# Side-chain preferences of a minibinder against an NlpC/P60 domain

The site studied on this bacterial NlpC/P60 domain-containing protein posed a problem of mixed chemistry. Built largely from loops and strands, it interspersed hydrophobic side chains with charges, hydroxyl groups and exposed backbone. An 80-residue minibinder had to cover the former without leaving the polar groups unpaired.

Target sequence: MVENAAALTGKVGYFWGGKSVCLGWDDRWGVPAVVTADGSDTTGTLVPFGLDCSGLVTWAAVNAAGDADALSAIGNGARDQYSRCTPMAWEDAQPGDLAFFSDLSHVGIVVGTTEAGTLEVVHCSKTLGGVVCSPDGATIGFALIGRPAFYQFYGET

Starting binder: MTQEEYQEFLKKLRKFFIKQKKRILKENGLDPDDERYIMTGGDGGPYSVELLLSEEEKERVLEEELKFEEENWLPLWRRR

Every structure and binding outcome below came from computation, not experiment. A script chose each candidate's mutations and applied them to the running best, initially the starting binder. Mutated residues always belong to the binder.

## The central loop and its flanking helices

The first candidate was G45D+K58M. Loop residue G45 lay lightly against target F101, D103 and S105, while K58 in helix 3 made no steady contact. The model predicted a greatly weakened interface and found no reliable pose. An aspartate may have crowded the site or repelled target D103.

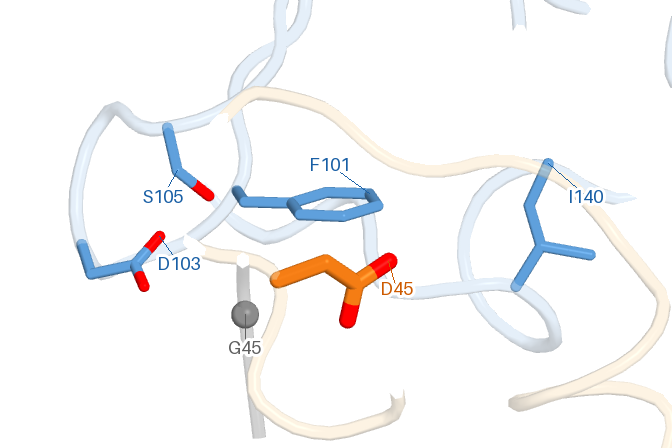
G45D near target F101, D103 and S105, with old side chains gray, new ones orange and target residues blue. Only one of the repeated predictions is pictured each time, with dashes for its possible hydrogen bonds; some don't hold up in repeat predictions, and the text doesn't count them.

R14L+K21A changed helix 1, where R14 lay against target L128 and hydrogen-bonded to its backbone, and K21 rested on target T127. Against the running best, predicted binding was far weaker. No pose could be trusted, perhaps because leucine cannot supply arginine's hydrogen bond and alanine lacks lysine's reach.

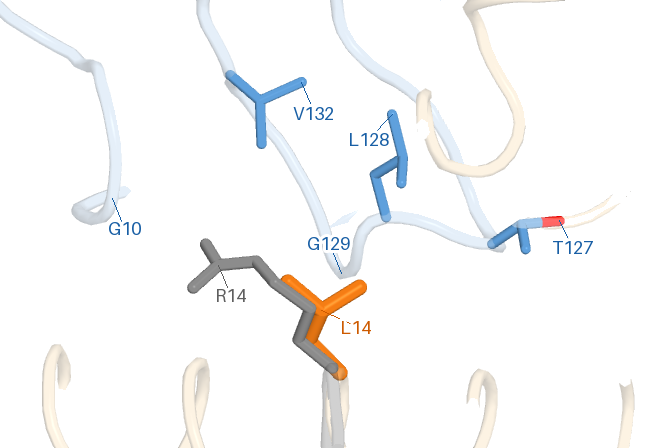
R14L near target T127, L128 and G129.

In helix 2, R36Q+I38T replaced an arginine resting on target T139 and an isoleucine grazing target T127 and L128. Taken together, the mutations appeared strongly to disfavor modelled binding. The pose was uncertain, and such sparse original contacts did little to explain the loss.

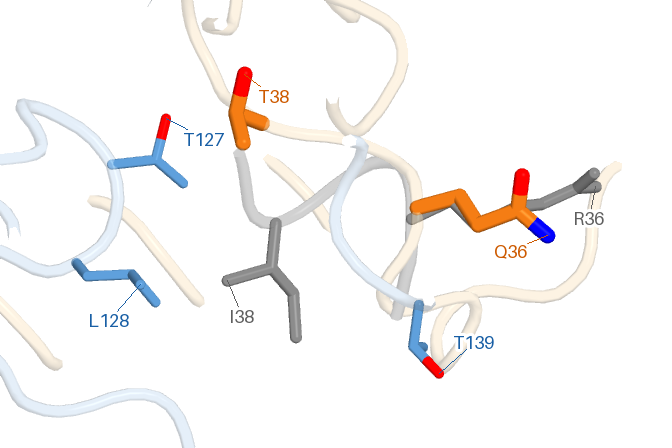
I38T and R36Q near target T127, L128 and T139.

R14Y+L66I altered the arginine at target L128 and a helix 3 leucine that met target T45. This form was predicted to grip much less tightly, with no dependable placement. Tyrosine may have failed to reproduce arginine's bond geometry, although branching at position 66 could also have contributed.

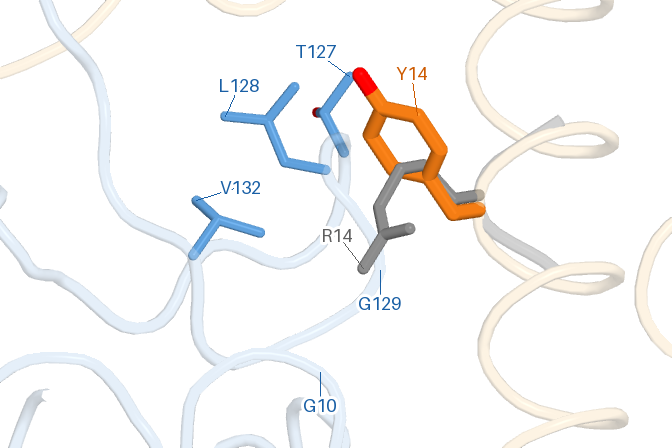
R14Y near target T127, L128 and G129.

I38T+G45L revisited two light contacts, I38 by target T127 and L128, and G45 by target F101, D103 and S105. The model indicated a weaker interface and settled on no pose. Both replacements for G45 had now accompanied losses, suggesting limited room, though neither was tested alone.

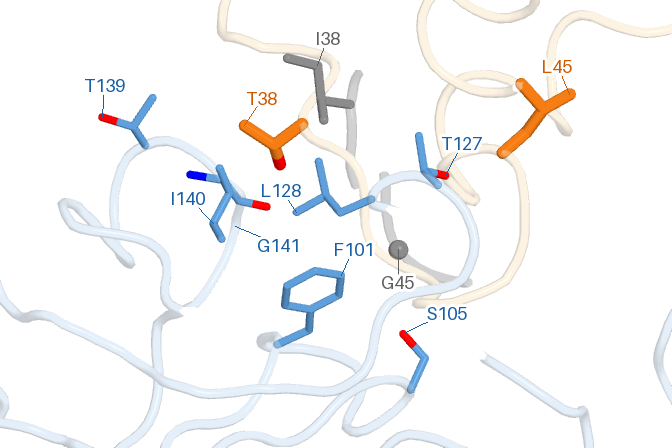
I38T and G45L near target F101, S105, T127 and L128.

M39F+L51K exchanged a helix 2 methionine that brushed target T127, L128 and I140, and a loop leucine without steady contacts. Predicted binding was stronger, and this became the running best. F39 lay against target K126, its backbone bonding to target T127, while K51 remained unengaged. Binder I38 settled onto target T127, and binder Q3 and G41 gained hydrogen bonds to target K11 and S40, respectively. The ring may have reseated this region, but the lysine's share was unknown.

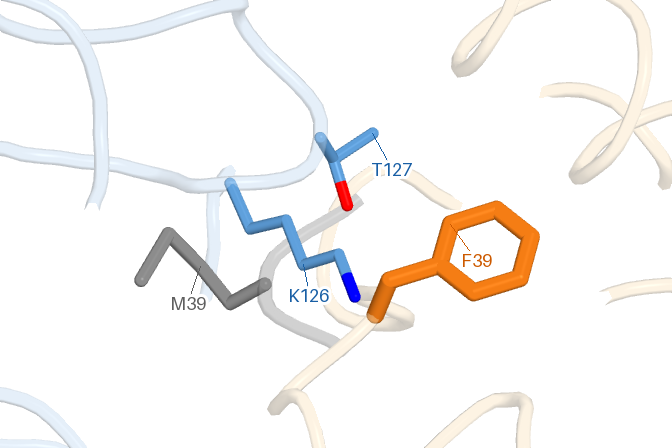
M39F near target K126 and T127.

Next came L10M+T40R+G41F. In helix 1, L10 covered target K11, V12 and G13. In the loop, T40 skimmed target Y14, W16 and K126, and the G41 backbone bonded to target S40. Collectively, the changes appeared highly unfavorable to predicted binding. No credible pose emerged, possibly because the loop could not accommodate two bulky side chains.

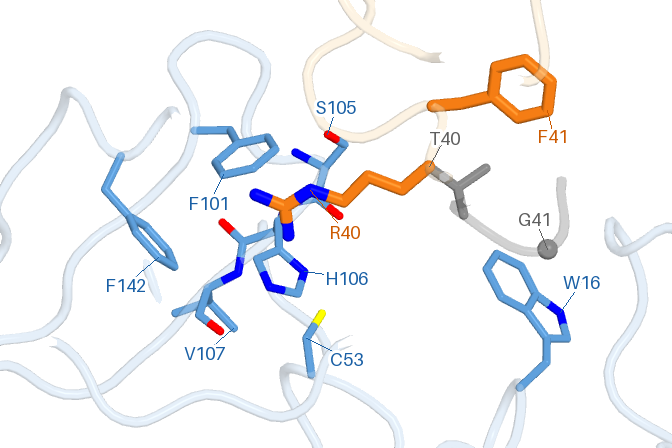
G41F and T40R near target W16, F101, S105 and H106.

F39Y+G41I added a hydroxyl to the ring at target K126 and a branched side chain to the glycine bonded to target S40. The expected grip was far looser, and the binder could not be placed reliably. As with G41F, losing glycine's compactness or backbone freedom was a plausible cause.

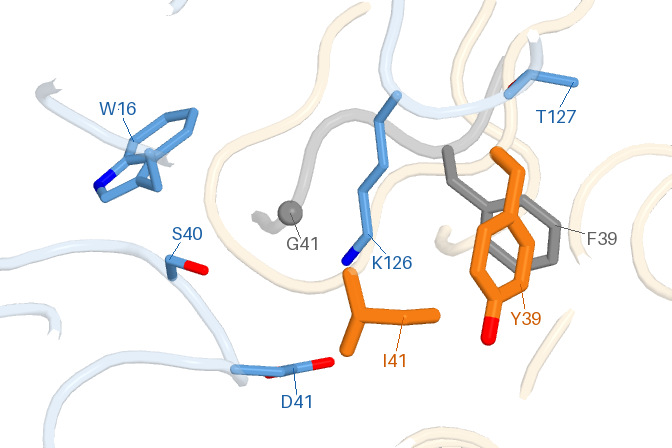
F39Y and G41I near target S40, K126 and T127.

Q3M+I38L+G42P spanned three regions. Q3 in helix 1 met target W25 and bonded to the target K11 backbone, I38 contacted target F101 and T127, and loop residue G42 grazed target G39 and S40. The model predicted severe weakening, without a convincing pose. Methionine could not preserve the hydrogen bond, and proline may have constrained the loop.

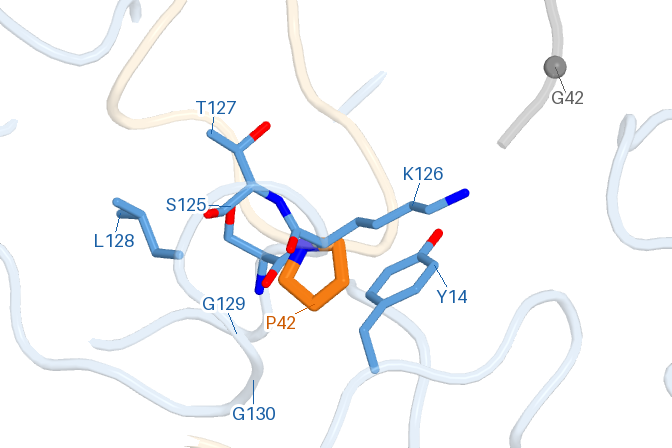
G42P near target S125, K126 and T127.

## The helical contacts and neighboring loop positions

L13Q+E50S+E69Y involved little existing contact. L13 in helix 1 had no steady partner, loop residue E50 brushed target D41, and E69 in helix 3 skimmed target V47 and P48. Computed binding exceeded that of the running best, and all three mutations were kept. Y69 now packed against target V47 and P48, Q13 approached target K126 and G129, and S50 was free. Binder K21 gained a hydrogen bond to target T127, while binder I38 and F39 lost their recently acquired contacts. An aromatic ring probably suited the nonpolar patch better than a carboxylate, though its effect was not isolated.

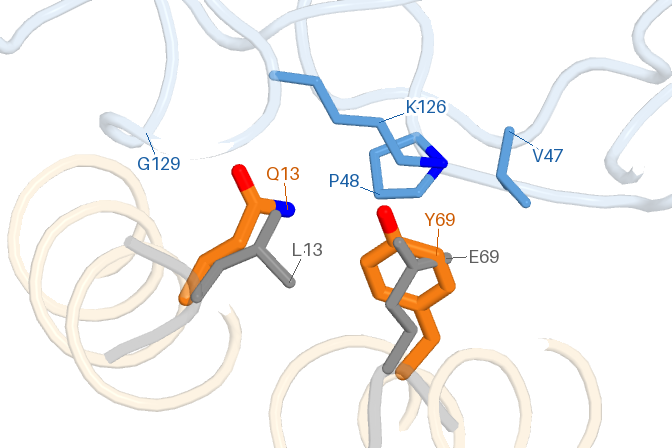
E69Y and L13Q near target V47, P48, K126 and G129.

R14Q+F17V+I38T shortened R14 at target L128 and its helix 1 neighbor F17 at target K126 and T127, and made the lightly engaged I38 more polar. As a set, these appeared strongly to disfavor predicted binding. Q14 still met target L128 and T38 remained marginal, but V17 reached only target T127. Binder K21 and G41 lost hydrogen bonds, suggesting that the disturbance spread.

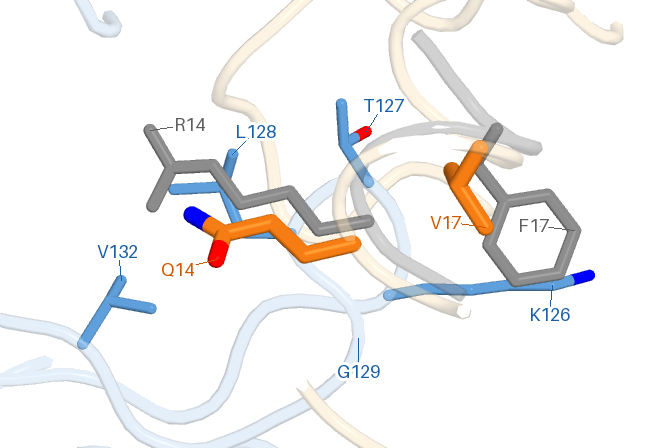
R14Q and F17V near target K126, T127 and L128.

In K21S+R36E+Y69L, the outgoing lysine bonded to target T127, the arginine grazed target T139, and the tyrosine covered target V47 and P48. This form was predicted to grip about as tightly and was not adopted. S21 and E36 had no steady partners, while L69 met target P32, L46 and P48. The pose differed, so these residues were not necessarily interchangeable in the earlier arrangement.

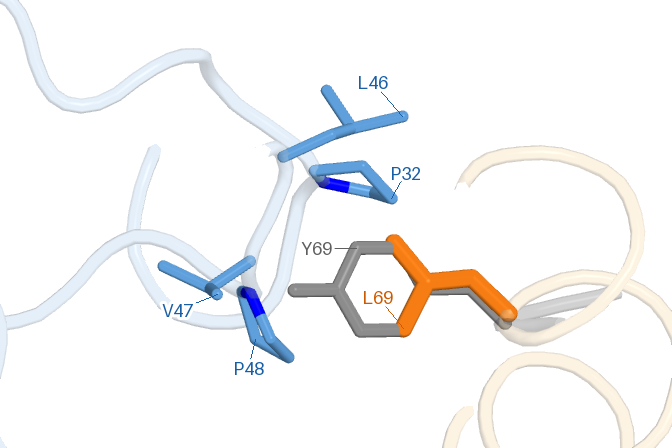
Y69L near target P32, L46 and P48.

F17D+K21A+P46S replaced the ring over target K126 and T127, the lysine bonded to target T127, and an unengaged loop proline. The modelled interface weakened. D17 retained only target T127, which A21 hardly reached. New hydrogen bonds from S46 to target D103 apparently did not offset the reduced coverage.

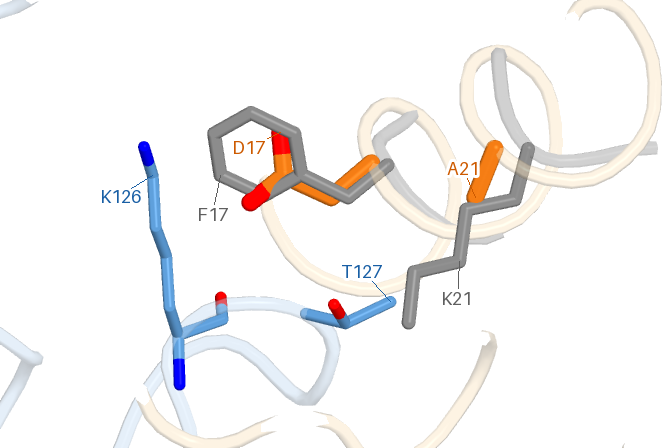
F17D and K21A near target K126 and T127.

I38L+F39L changed two helix 2 residues now only loosely engaged, I38 with target T127 and L128, and F39 with target L128 and I140. Predicted binding was stronger, making this the running best. The leucines themselves remained peripheral, but binder T40 gained contact with target I140, and binder P46 with target G141. The benefit may have been indirect, through repositioning of the loop.

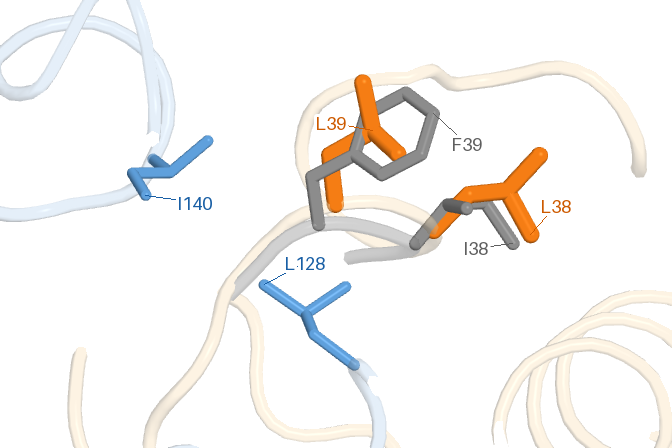
F39L and I38L near target L128 and I140.

## Helix 1 and its partners along the interface

Q7Y+L10D+L39F altered Q7 at target K11, L10 over target K11, V12 and G13, and L39 beside target L128 and I140. Together they appeared markedly to disfavor computed binding. In a changed pose, Y7 had no steady partner, D10 only grazed target G129, and F39 brushed target D41 and K126. Because earlier running bests had carried F39, the helix 1 mutations were likelier causes, particularly the charge replacing a packed leucine.

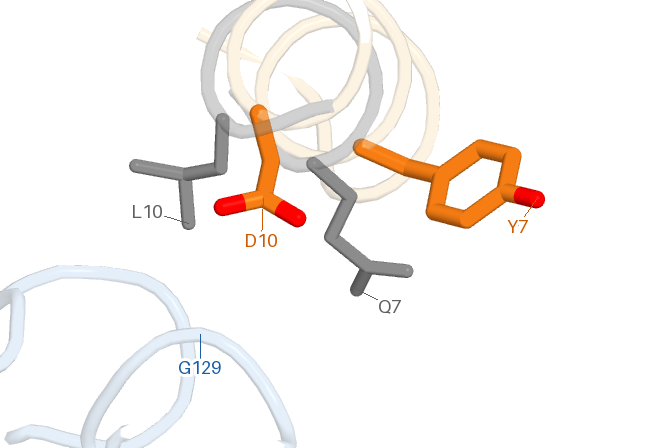
L10D and Q7Y with target G129.

F17H+Y69F modified the rings at target K126 and T127 and at target V47 and P48, respectively. The predicted grip loosened. Both new rings kept those partners, although binder M1 lost target G30 and binder F9 lost target P48. The contacts gave no clear reason, and either histidine's polarity or the missing hydroxyl might have mattered.

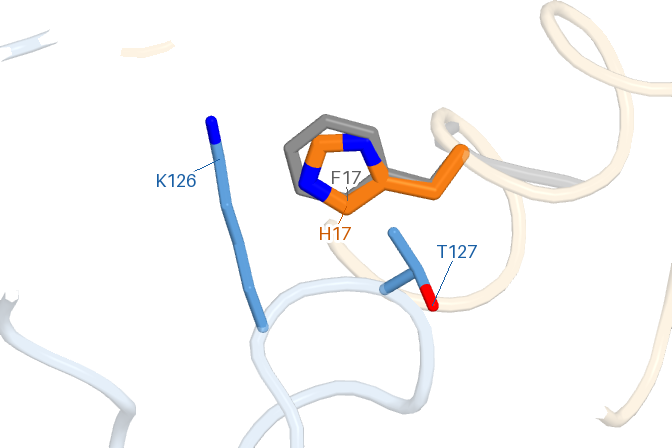
F17H near target K126 and T127.

Y6Q+F9L removed two helix 1 aromatics. Y6 lay on target G30 and bonded to the target G13 backbone, while F9 rested on target P48. The model predicted a much weaker interface. Q6 bonded to the target K11 backbone instead, and L9 had no steady contact, suggesting that a substitute hydrogen bond could not replace the rings' packing.

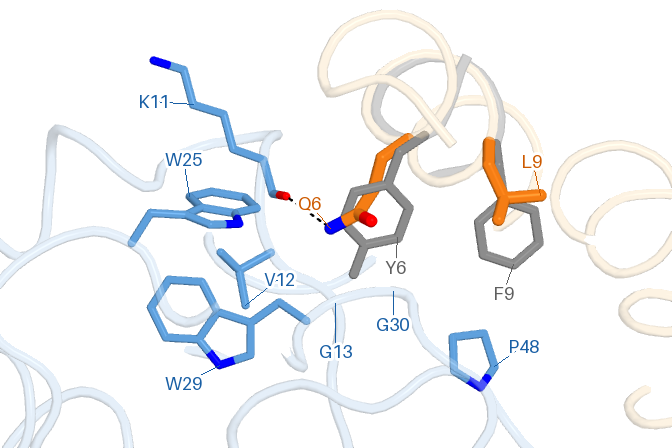
Y6Q and F9L near target K11, G13, G30 and P48.

M1T+E65Q changed the N-terminal methionine on target G30 and the helix 3 glutamate salt-bridged to target K126. Relative to the running best, expected binding was weaker. Neither new residue held a partner, and binder F17 shifted from target K126 and T127 to L128. The lost charge pair was a likely contributor.

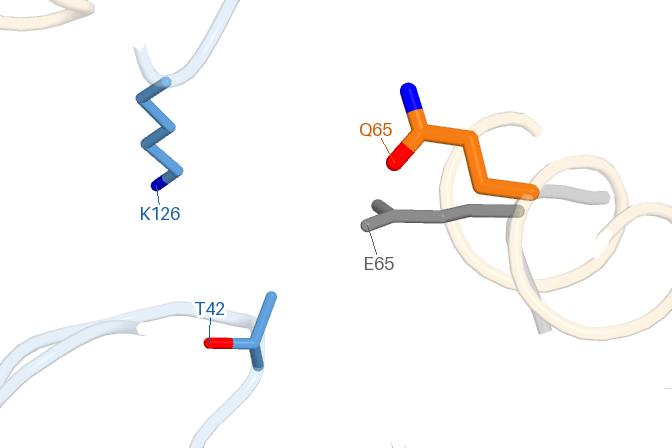
E65Q near target T42 and K126.

R14K+D43S+G44D replaced the arginine bonded to the target L128 backbone, an unengaged loop aspartate, and a glycine skimming target F101, D103 and S105. Jointly, they appeared very unfavorable to predicted binding, leaving no reliable pose. Lysine kept the charge but lacked arginine's hydrogen-bonding geometry, and D44 may have crowded or repelled target D103.

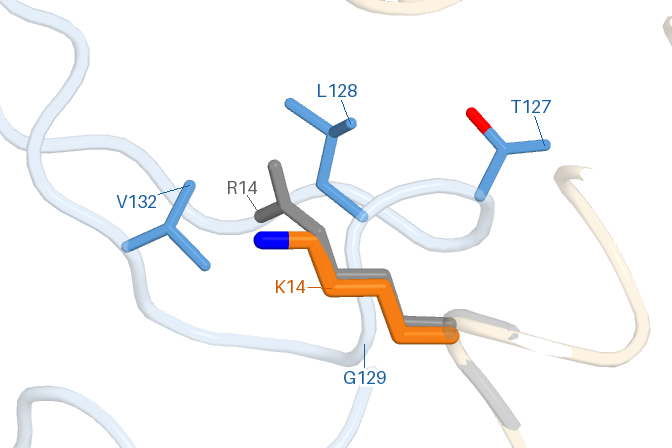
R14K near target T127, L128 and G129.

## What the site favors

The best design overall carried L13Q+I38L+M39L+E50S+L51K+E69Y. It was predicted to bind far better than the starting binder, with a confidently modelled interface.

Final binder: MTQEEYQEFLKKQRKFFIKQKKRILKENGLDPDDERYLLTGGDGGPYSVSKLLSEEEKERVLEEELKFYEENWLPLWRRR

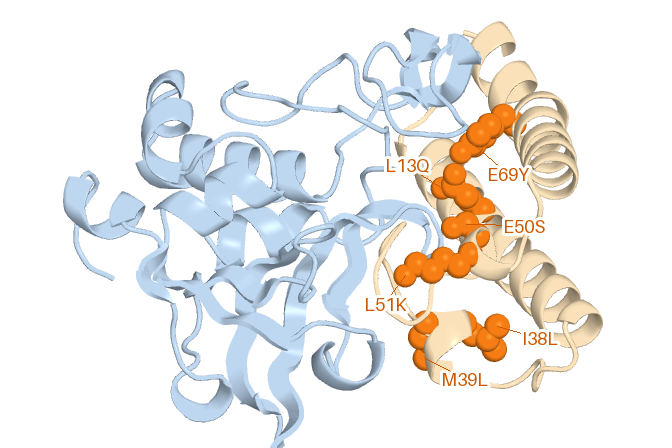
The final complex, with the target pale blue, the binder pale orange and side chains differing from the start as orange spheres.

Because mutations always came in groups, individual preferences remained inferences. In binder helix 1, the predictions favored aromatics at 6 and 9 against target G30 and P48, leucine at 10 over target K11 to G13, arginine at 14 for target L128 and its backbone, and phenylalanine at 17 over target K126 and T127. Binder K21 also bonded to target T127, but appeared dispensable in another pose.

In binder helix 3, they favored glutamate at 65 opposite target K126 and a large, mostly nonpolar residue at 69, tyrosine in this pose, on target V47 and P48. Binder W73 and W77 extended that packing to target V31 and P32, although neither was varied. Between these helices, the predictions favored leucines at binder 38 and 39 and a compact, glycine-rich loop, with the backbones of binder T40, G41 and G45 bonding to target T127, S125 and D103, respectively.

The changes to avoid, by the same predictions, were replacing binder glycines 41, 42, 44 or 45, substituting R14, neutralizing E65, and putting smaller or more polar residues at binder positions 6, 9, 10, 17 or 38.